A binder for this site has to deal with two kinds of chemistry side by side: the face of a helix, where greasy and polar side chains mingle, and the edge of a strand, whose backbone offers hydrogen bonds. The target is a BolA-like protein from Paramecium, and our binder is a nanobody. Every structure and outcome here is computed, so treat effects on binding as a model's plausible guesses, with no measurement behind them.

Here is the target: MNQIKYSFCKVRNLLLQKLTQDFTPEHLSIINESNLHSVPKGSETHFKITIVSNEFENKSHILRHRSIYQSIDNLKNDYKIHAIQITAKTSNEWQKSTEVNPTPSCRGGSKVKSS

And here is the starting nanobody: QVQLVESGGGLVQAGDSLRLSCAASGRTDSIQLVAWFRQAPGKEREFVAAILLVVGYTYYADSVRGRFTISKDNAKNTVNLRMNSLKSEDTAIYYCAADTDSDSFSIINPGAYDYWGQGTQVTVSS

Here is the predicted structure of the unmutated complex.
């Protein structure tokens, strides 16, 4: 079994791989927030997920969340994930949400140079 | 440390094909995502195509879907962009970019990419 065995973030990497496989997202962020809770150091029990995919077009918030939970249900149970906060948007919605920000620090810039 | 070098740009006529290559050197085992961006005169840098290396999934801007193909050449350790049915609107400097962040990716956002090549010019005459 070719697991990512050199990663300290096994559960996060499995979530990243599964969600990428199932939704082909334009943007995916999976942040381990376990350190904000009373759990052992190095735990992978609390995640904040932002996923942007056109697979969510014409789907309600309820349908988007249901499809995401169906995708990761086995991982959630197998690795005893306690909580997942999900933001699920289409590409168009993601662009519009960033256009509302009045003072973006790095909006539209390259990582190489901002000023 | 990752260095990226693009090659394969040039002058072609509308309807022609062209293949760009992106060669990576240095700490290449840390690269999770490679993308091509382009910048036409007077315009912002825009997303063209990307490949997420660990799973082999590919992404395309709507303007190039069906005409361009991104792929990994394992023998040469390059990421290639084959561009078919070129249009004058495809004229731009094409940049290879790489992301080494394992927590997240943002396919179309240039700010999410840590390393950039110097670019290669593609000019499509009508």
């Amino acid at each position: 079994m070719n697991q990512i065995k050199y990663s300290f973030c096994k559960v996060r990497n499995l979530l990243l791989q599964k969600l990428t496989q199932d939704f082909t997202p334009e943007h995916l962020s999976i942040i381990n927030e376990s350190n904000l809770h009373s759990v052992p150091k190095g735990s992978e029990t609390h995640f904040k997920i932002t996923i942007v995919s056109n697979e969510f077009e014409n789907k309600s918030h309820i349908l988007r969340h249901r499809s995401i939970y169906q995708s990761i249900d086995n991982l959630k149970n197998d690795y005893k994930i306690h909580a997942i906060q999900i933001t699920a948007k289409t590409s168009n919605e993601w662009q519009k949400s960033t256009e509302v920000n009045p003072t973006p620090s790095c909006r539209g810039g390259s990582k190489v140079k901002s000023s | 440390q990752v260095q990226l070098v693009e090659s394969g740009g040039g002058l072609v006529q509308a309807g022609d094909s062209l293949r760009l290559s992106c060669a990576a050197s240095g700490r290449t085992d840390s690269i999770q995502l490679v993308a091509w961006f382009r910048q036409a005169p007077g315009k912002e840098r825009e997303f063209v195509a990307a490949i997420l290396l660990v799973v082999g999934y590919t992404y395309y801007a709507d303007s190039v879907r069906g005409r361009f193909t991104i792929s990994k050449d394992n023998a040469k350790n390059t990421v290639n962009l084959r561009m078919n049915s070129l249009k004058s609107e495809d004229t731009a400097i094409y940049y290879c970019a790489a992301d080494t962040d394992s927590d997240s990716f943002s396919i179309i956002n240039p700010g999410a990419y840590d390393y950039w090549g110097q670019g290669t010019q593609v000019t499509v005459s009508s």

Numbering runs sequentially along each chain, with no antibody scheme. At the outset, the binder's CDR2 loop lays V55, Y57 and Y59 against the target's helix and the loop after it, while CDR3 runs along target residues E26 to I30. Each candidate is built on the best design so far, the working design, and compared with it.

Introduced into the starting nanobody, Y57D produces a large loss in predicted binding. The tyrosine rests against target T20 and Q21; with aspartate, the model cannot settle on a pose. A short, charged side chain probably cannot replace that broad ring.

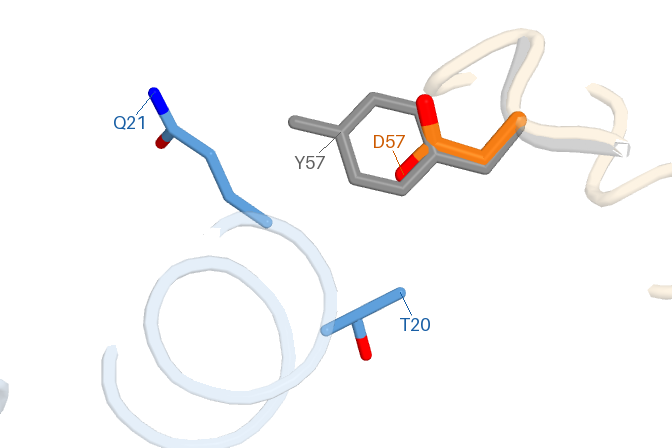
Y57D is overlaid on the earlier pose near target T20 and Q21, with the old side chain gray, the new one orange and target residues blue. Dashes in these pictures mark polar contacts in a single prediction; a bond that most other predictions lack is treated as absent in the text.

Binding under S102E is predicted to improve. The CDR3 serine only grazes target R12 and L16, whereas the glutamate, in a shifted pose, makes a backbone hydrogen bond to R12. That bond may explain the gain, and E102 joins the working design.

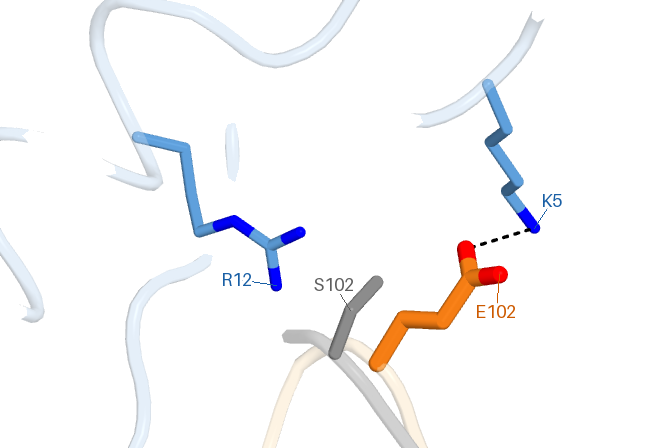
S102E is shown with target K5 and R12.

Think of S106L as a large downgrade to modelled binding. The serine hydrogen-bonds to target H27, and the leucine candidate has no reliable pose. Losing the hydroxyl, or adding bulk beside the strand, could be responsible.

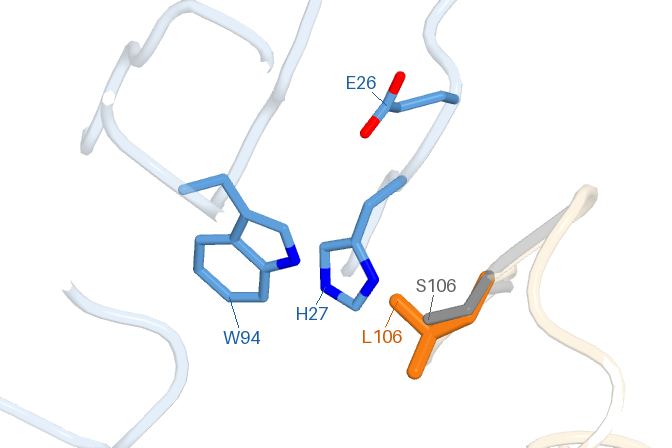
S106L is overlaid on the earlier pose near target E26, H27 and W94.

For L52F with F105L, the prediction is greatly weakened binding. Both original residues lean on target L16, and F105 also makes backbone hydrogen bonds with target H27 and L28. No dependable pose emerges, and we cannot divide the blame between the substitutions.

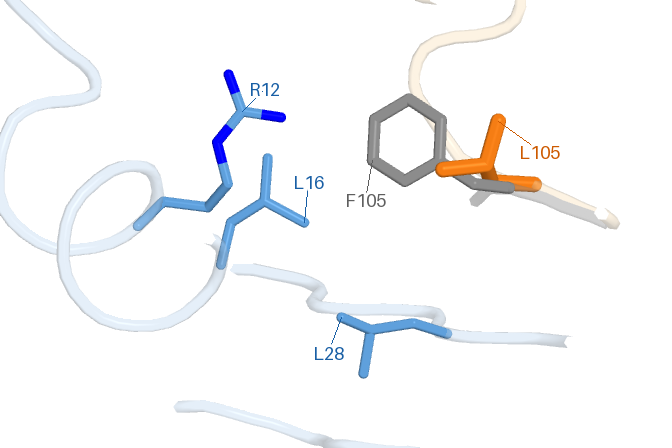
F105L is overlaid on the earlier pose near target R12, L16 and L28.

The computed verdict on V54L with V55I is much improved binding. V54 only brushes target N13 and L16, while leucine packs against F8 and N13. Position 55 trades contact with target L16 and Q17 for Q17 and T20, and binder Y57 picks up target T24. Larger hydrocarbon side chains seem to cover the helix better. The pair shares the credit, and both are carried forward.

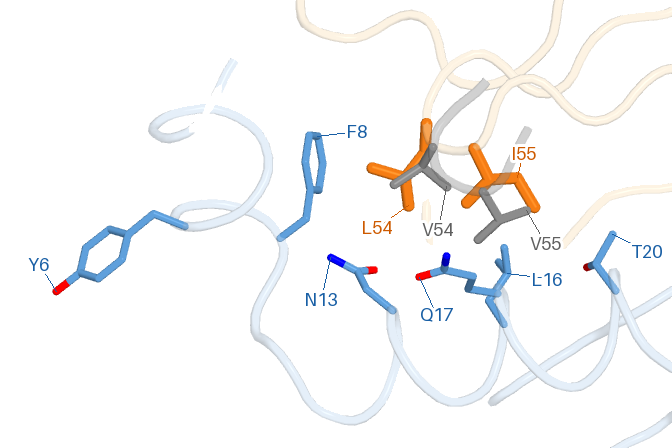
V54L and V55I are shown with target F8, N13, L16, Q17 and T20.

The I107V candidate should, by the model, bind about as well as the working design. Either residue packs on target E26 and pairs with its backbone, which needs no particular side chain. Elsewhere, binder D103 loses its salt bridge to target R12 and binder F105 its contact with target P25, at no evident cost. We keep isoleucine.

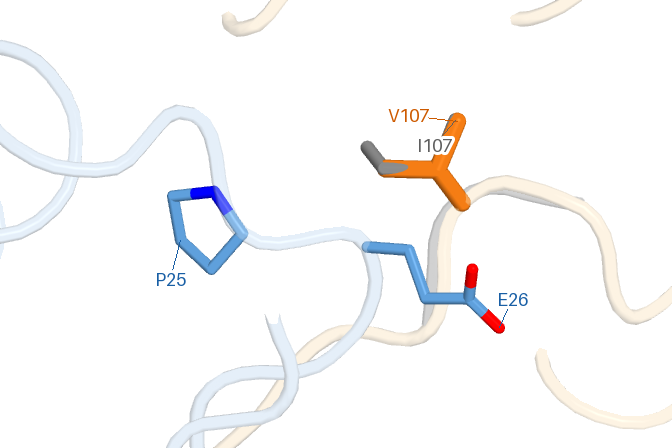
I107V is shown with target P25 and E26.

Placed in the working design, E102A produces no net change in predicted binding. The glutamate by now has a salt bridge to target R12 as well as the backbone hydrogen bond, and alanine keeps only the latter. So the earlier gain probably owes more to backbone placement than to charge. E102 stays.

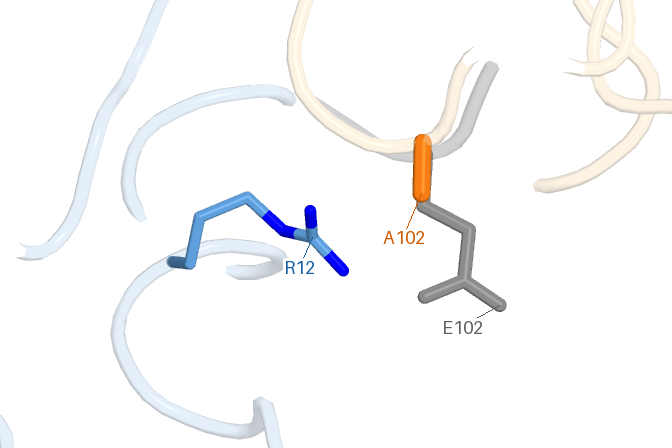
E102A is shown with target R12.

Binding under I55T is predicted to be severely impaired. Isoleucine covers target Q17 and T20; threonine holds only Q17, and the pose shifts. Both branch close to the backbone, so the likely problem is threonine's smaller, more polar surface.

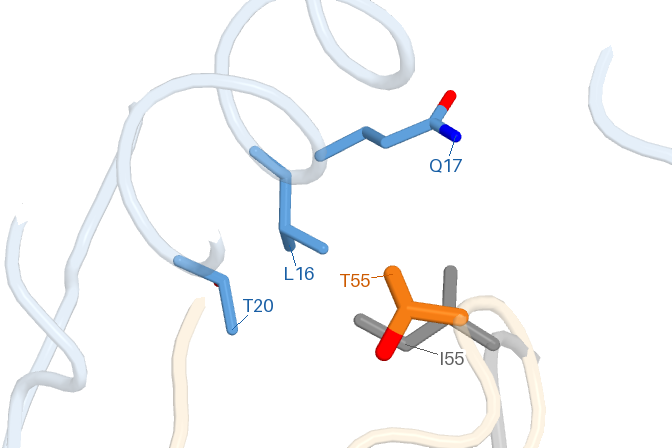
I55T is shown with target L16, Q17 and T20.

Think of I108Y as an upgrade to expected binding. The CDR3 isoleucine scarcely reaches target E26, while tyrosine packs against it in an adjusted pose. Even a glutamate has a hydrocarbon stem, which may give the ring somewhere to rest. Y108 enters the working design.

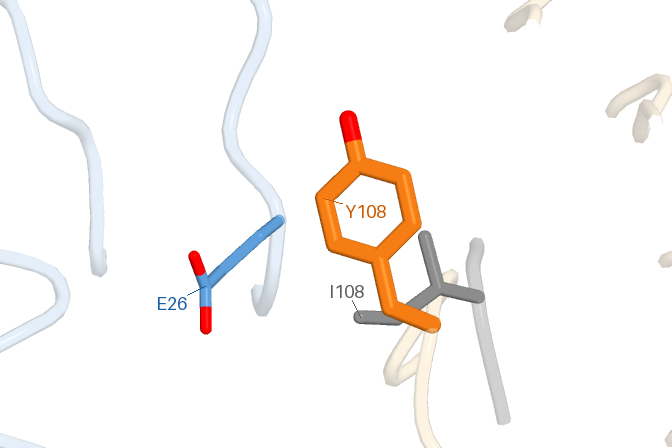
I108Y is shown with target E26.

For D99Q, the model calls binding essentially unchanged. The pose moves, but neither side chain makes steady contact with the target, which may be why removing the charge matters little. We retain D99.

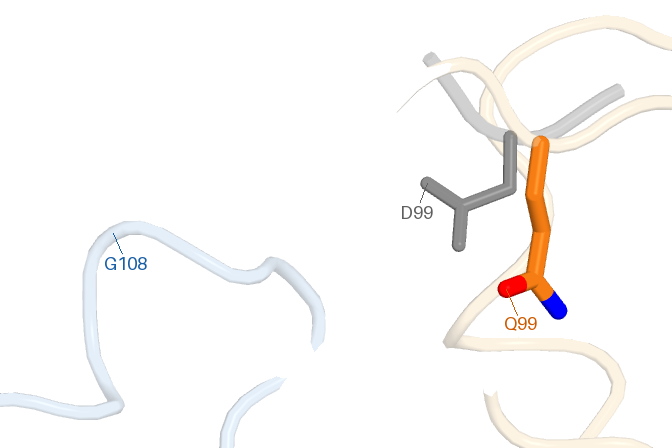
D99Q is shown with target G108.

The computed verdict on D101L is sharply reduced binding. The aspartate grazes target K111, and the leucine instead grazes R12 and L16. As the pose shifts, binder L54 loses target N13, and binder Y57 loses target T20 and Q21. The damage seems to be indirect, with a substitution in CDR3 loosening CDR2.

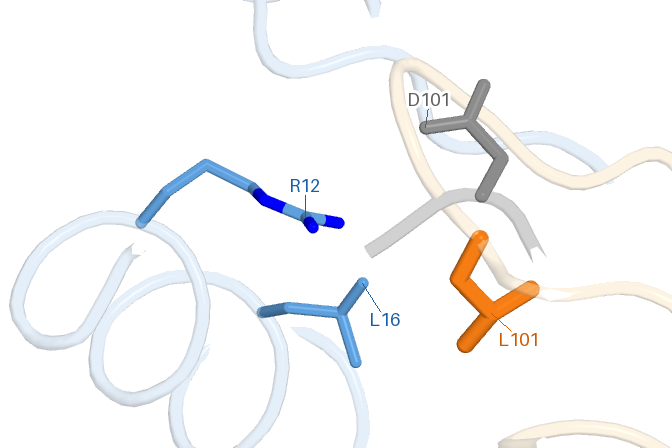
D101L is shown near target R12 and L16, with the old binder overlaid on the new pose.

The D101H candidate is expected to bind about as well as the working design. The pose shifts, and histidine gives up the faint touch on target K111 without finding a steady partner. Negative charge therefore looks dispensable here, and leucine's trouble may be its greasiness or shape. D101 remains.

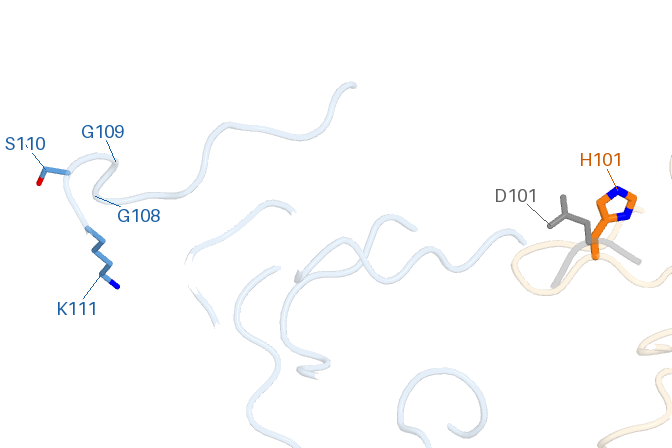
D101H is shown with target G108 through K111.

Made in the working design, S104A produces no net change in modelled binding. Alanine packs on target S29 as serine does, despite a shift in pose, so the hydroxyl appears unnecessary. The candidate is not adopted.

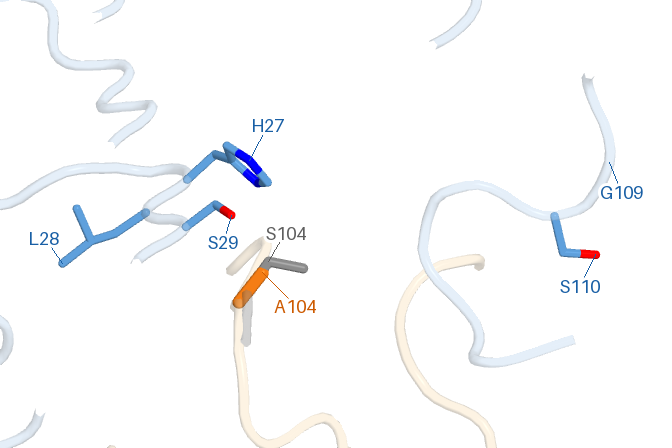
S104A is shown with target H27, L28 and S29.

Binding under S104A with F105V is predicted to be badly impaired. The phenylalanine packs on target L16, P25 and L28; valine, in a different pose, meets R12, L16 and I30. Its backbone bonds move from target H27 and L28 to S29 and I30, while position 104 leaves target S29 for R12 and I31. Since S104A alone is neutral, suspicion falls on F105V: the ring may hold the loop in register along the strand.

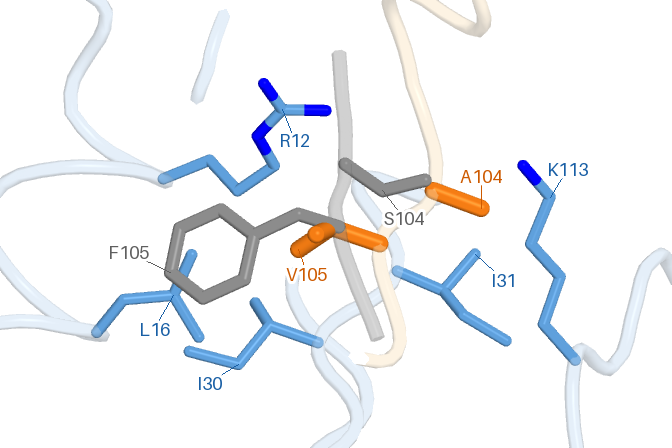
F105V and S104A are shown near target R12, L16, I30 and I31, with the old binder overlaid on the new pose.

Think of F105W with A112T as a large downgrade to predicted binding. Tryptophan keeps the backbone bonds and the packing on target L16 and L28, but loses P25 as the pose shifts. Binder position 112 has no steady target contact either way. An oversized ring is the natural suspect, though neither substitution is tested alone.

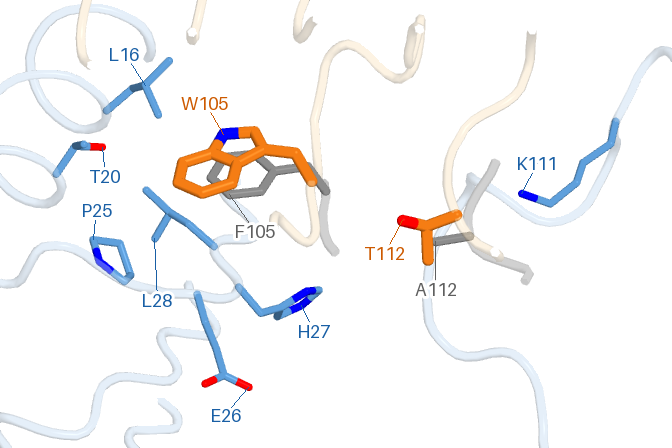
F105W and A112T are shown with target residues including L16, P25, H27 and L28.

For D99E, the computed call is no real change in binding. Like aspartate, glutamate finds no lasting partner on the target. The pose shifts and binder D103 gains contact with target I31, without evident benefit, so the working design stands.

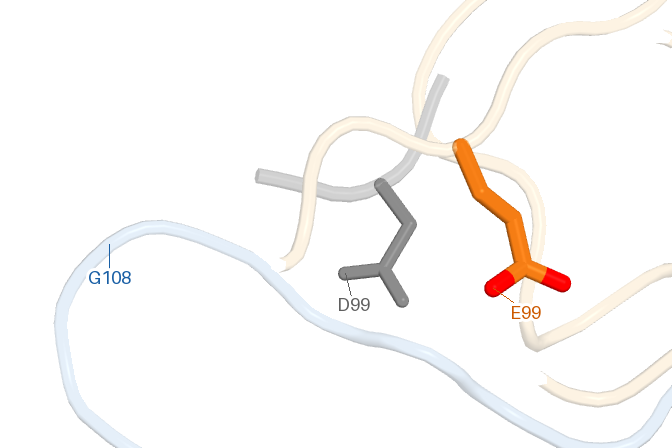
D99E is shown with target G108.

The verdict on I55N with D99E is reduced binding, as predicted by the model. In the working design, I55 now packs on target F8, L16, Q17 and T20; asparagine only skims the last three, and binder Y57 loses target Q21. Position 99 still has no steady contact, and D99E alone is neutral. That points to the polar residue at 55, as with threonine.

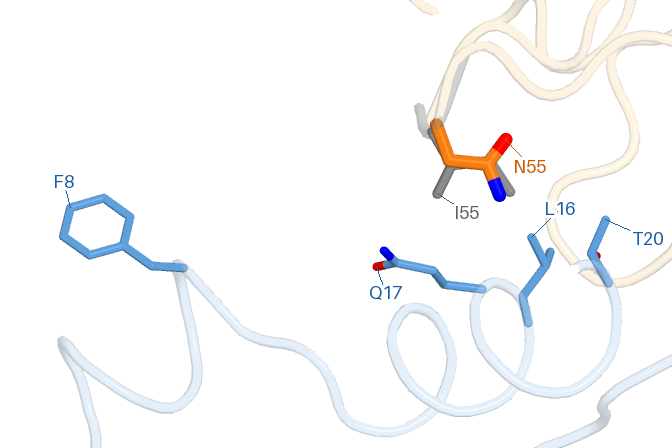
I55N is shown with target F8, L16, Q17 and T20.

The best design overall carries V54L, V55I, S102E and I108Y. It is predicted to bind far better than the starting nanobody, with a confidently modelled interface.

Here is its sequence: QVQLVESGGGLVQAGDSLRLSCAASGRTDSIQLVAWFRQAPGKEREFVAAILLLIGYTYYADSVRGRFTISKDNAKNTVNLRMNSLKSEDTAIYYCAADTDEDSFSIYNPGAYDYWGQGTQVTVSS

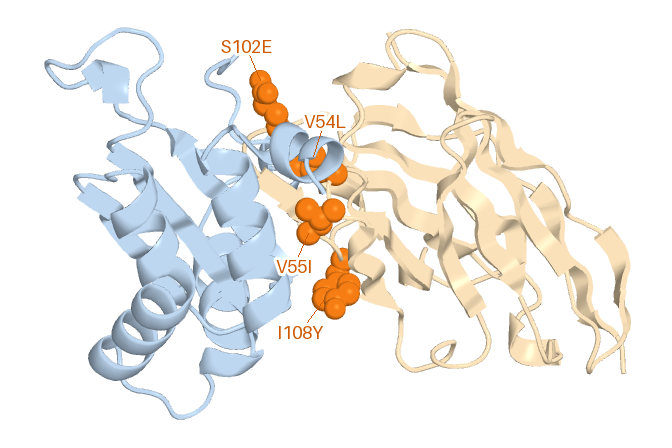
The final complex is shown with the target pale blue, the binder pale orange and the side chains that differ from the start as orange spheres.

So what does this target want? Along its helix, the predictions favor generous hydrocarbon side chains, with binder L54 and I55 together covering target F8, N13, L16, Q17 and T20. Next come tyrosines: Y57 on target T20, Q21 and T24, and Y59, never varied here, on T24 and P25.

Along the strand, they favor CDR3 backbone pairing, from binder D103, F105 and I107 to target I30, L28 and E26. Keep phenylalanine at 105, where every candidate with a replacement fares much worse, though always alongside another substitution. Keep a small hydrogen-bonding serine at 106 for target H27, and a tyrosine at 108 against target E26. At 102, glutamate or alanine serves, each with a backbone bond to target R12, and positions 99, 104 and 107 tolerate the modest substitutions tried.

The predictions argue against small polar residues at 55, aspartate at 57, and leucine at 101 or 106. They reward well-placed packing and backbone hydrogen bonds, and give little sign of depending on salt bridges to target R12.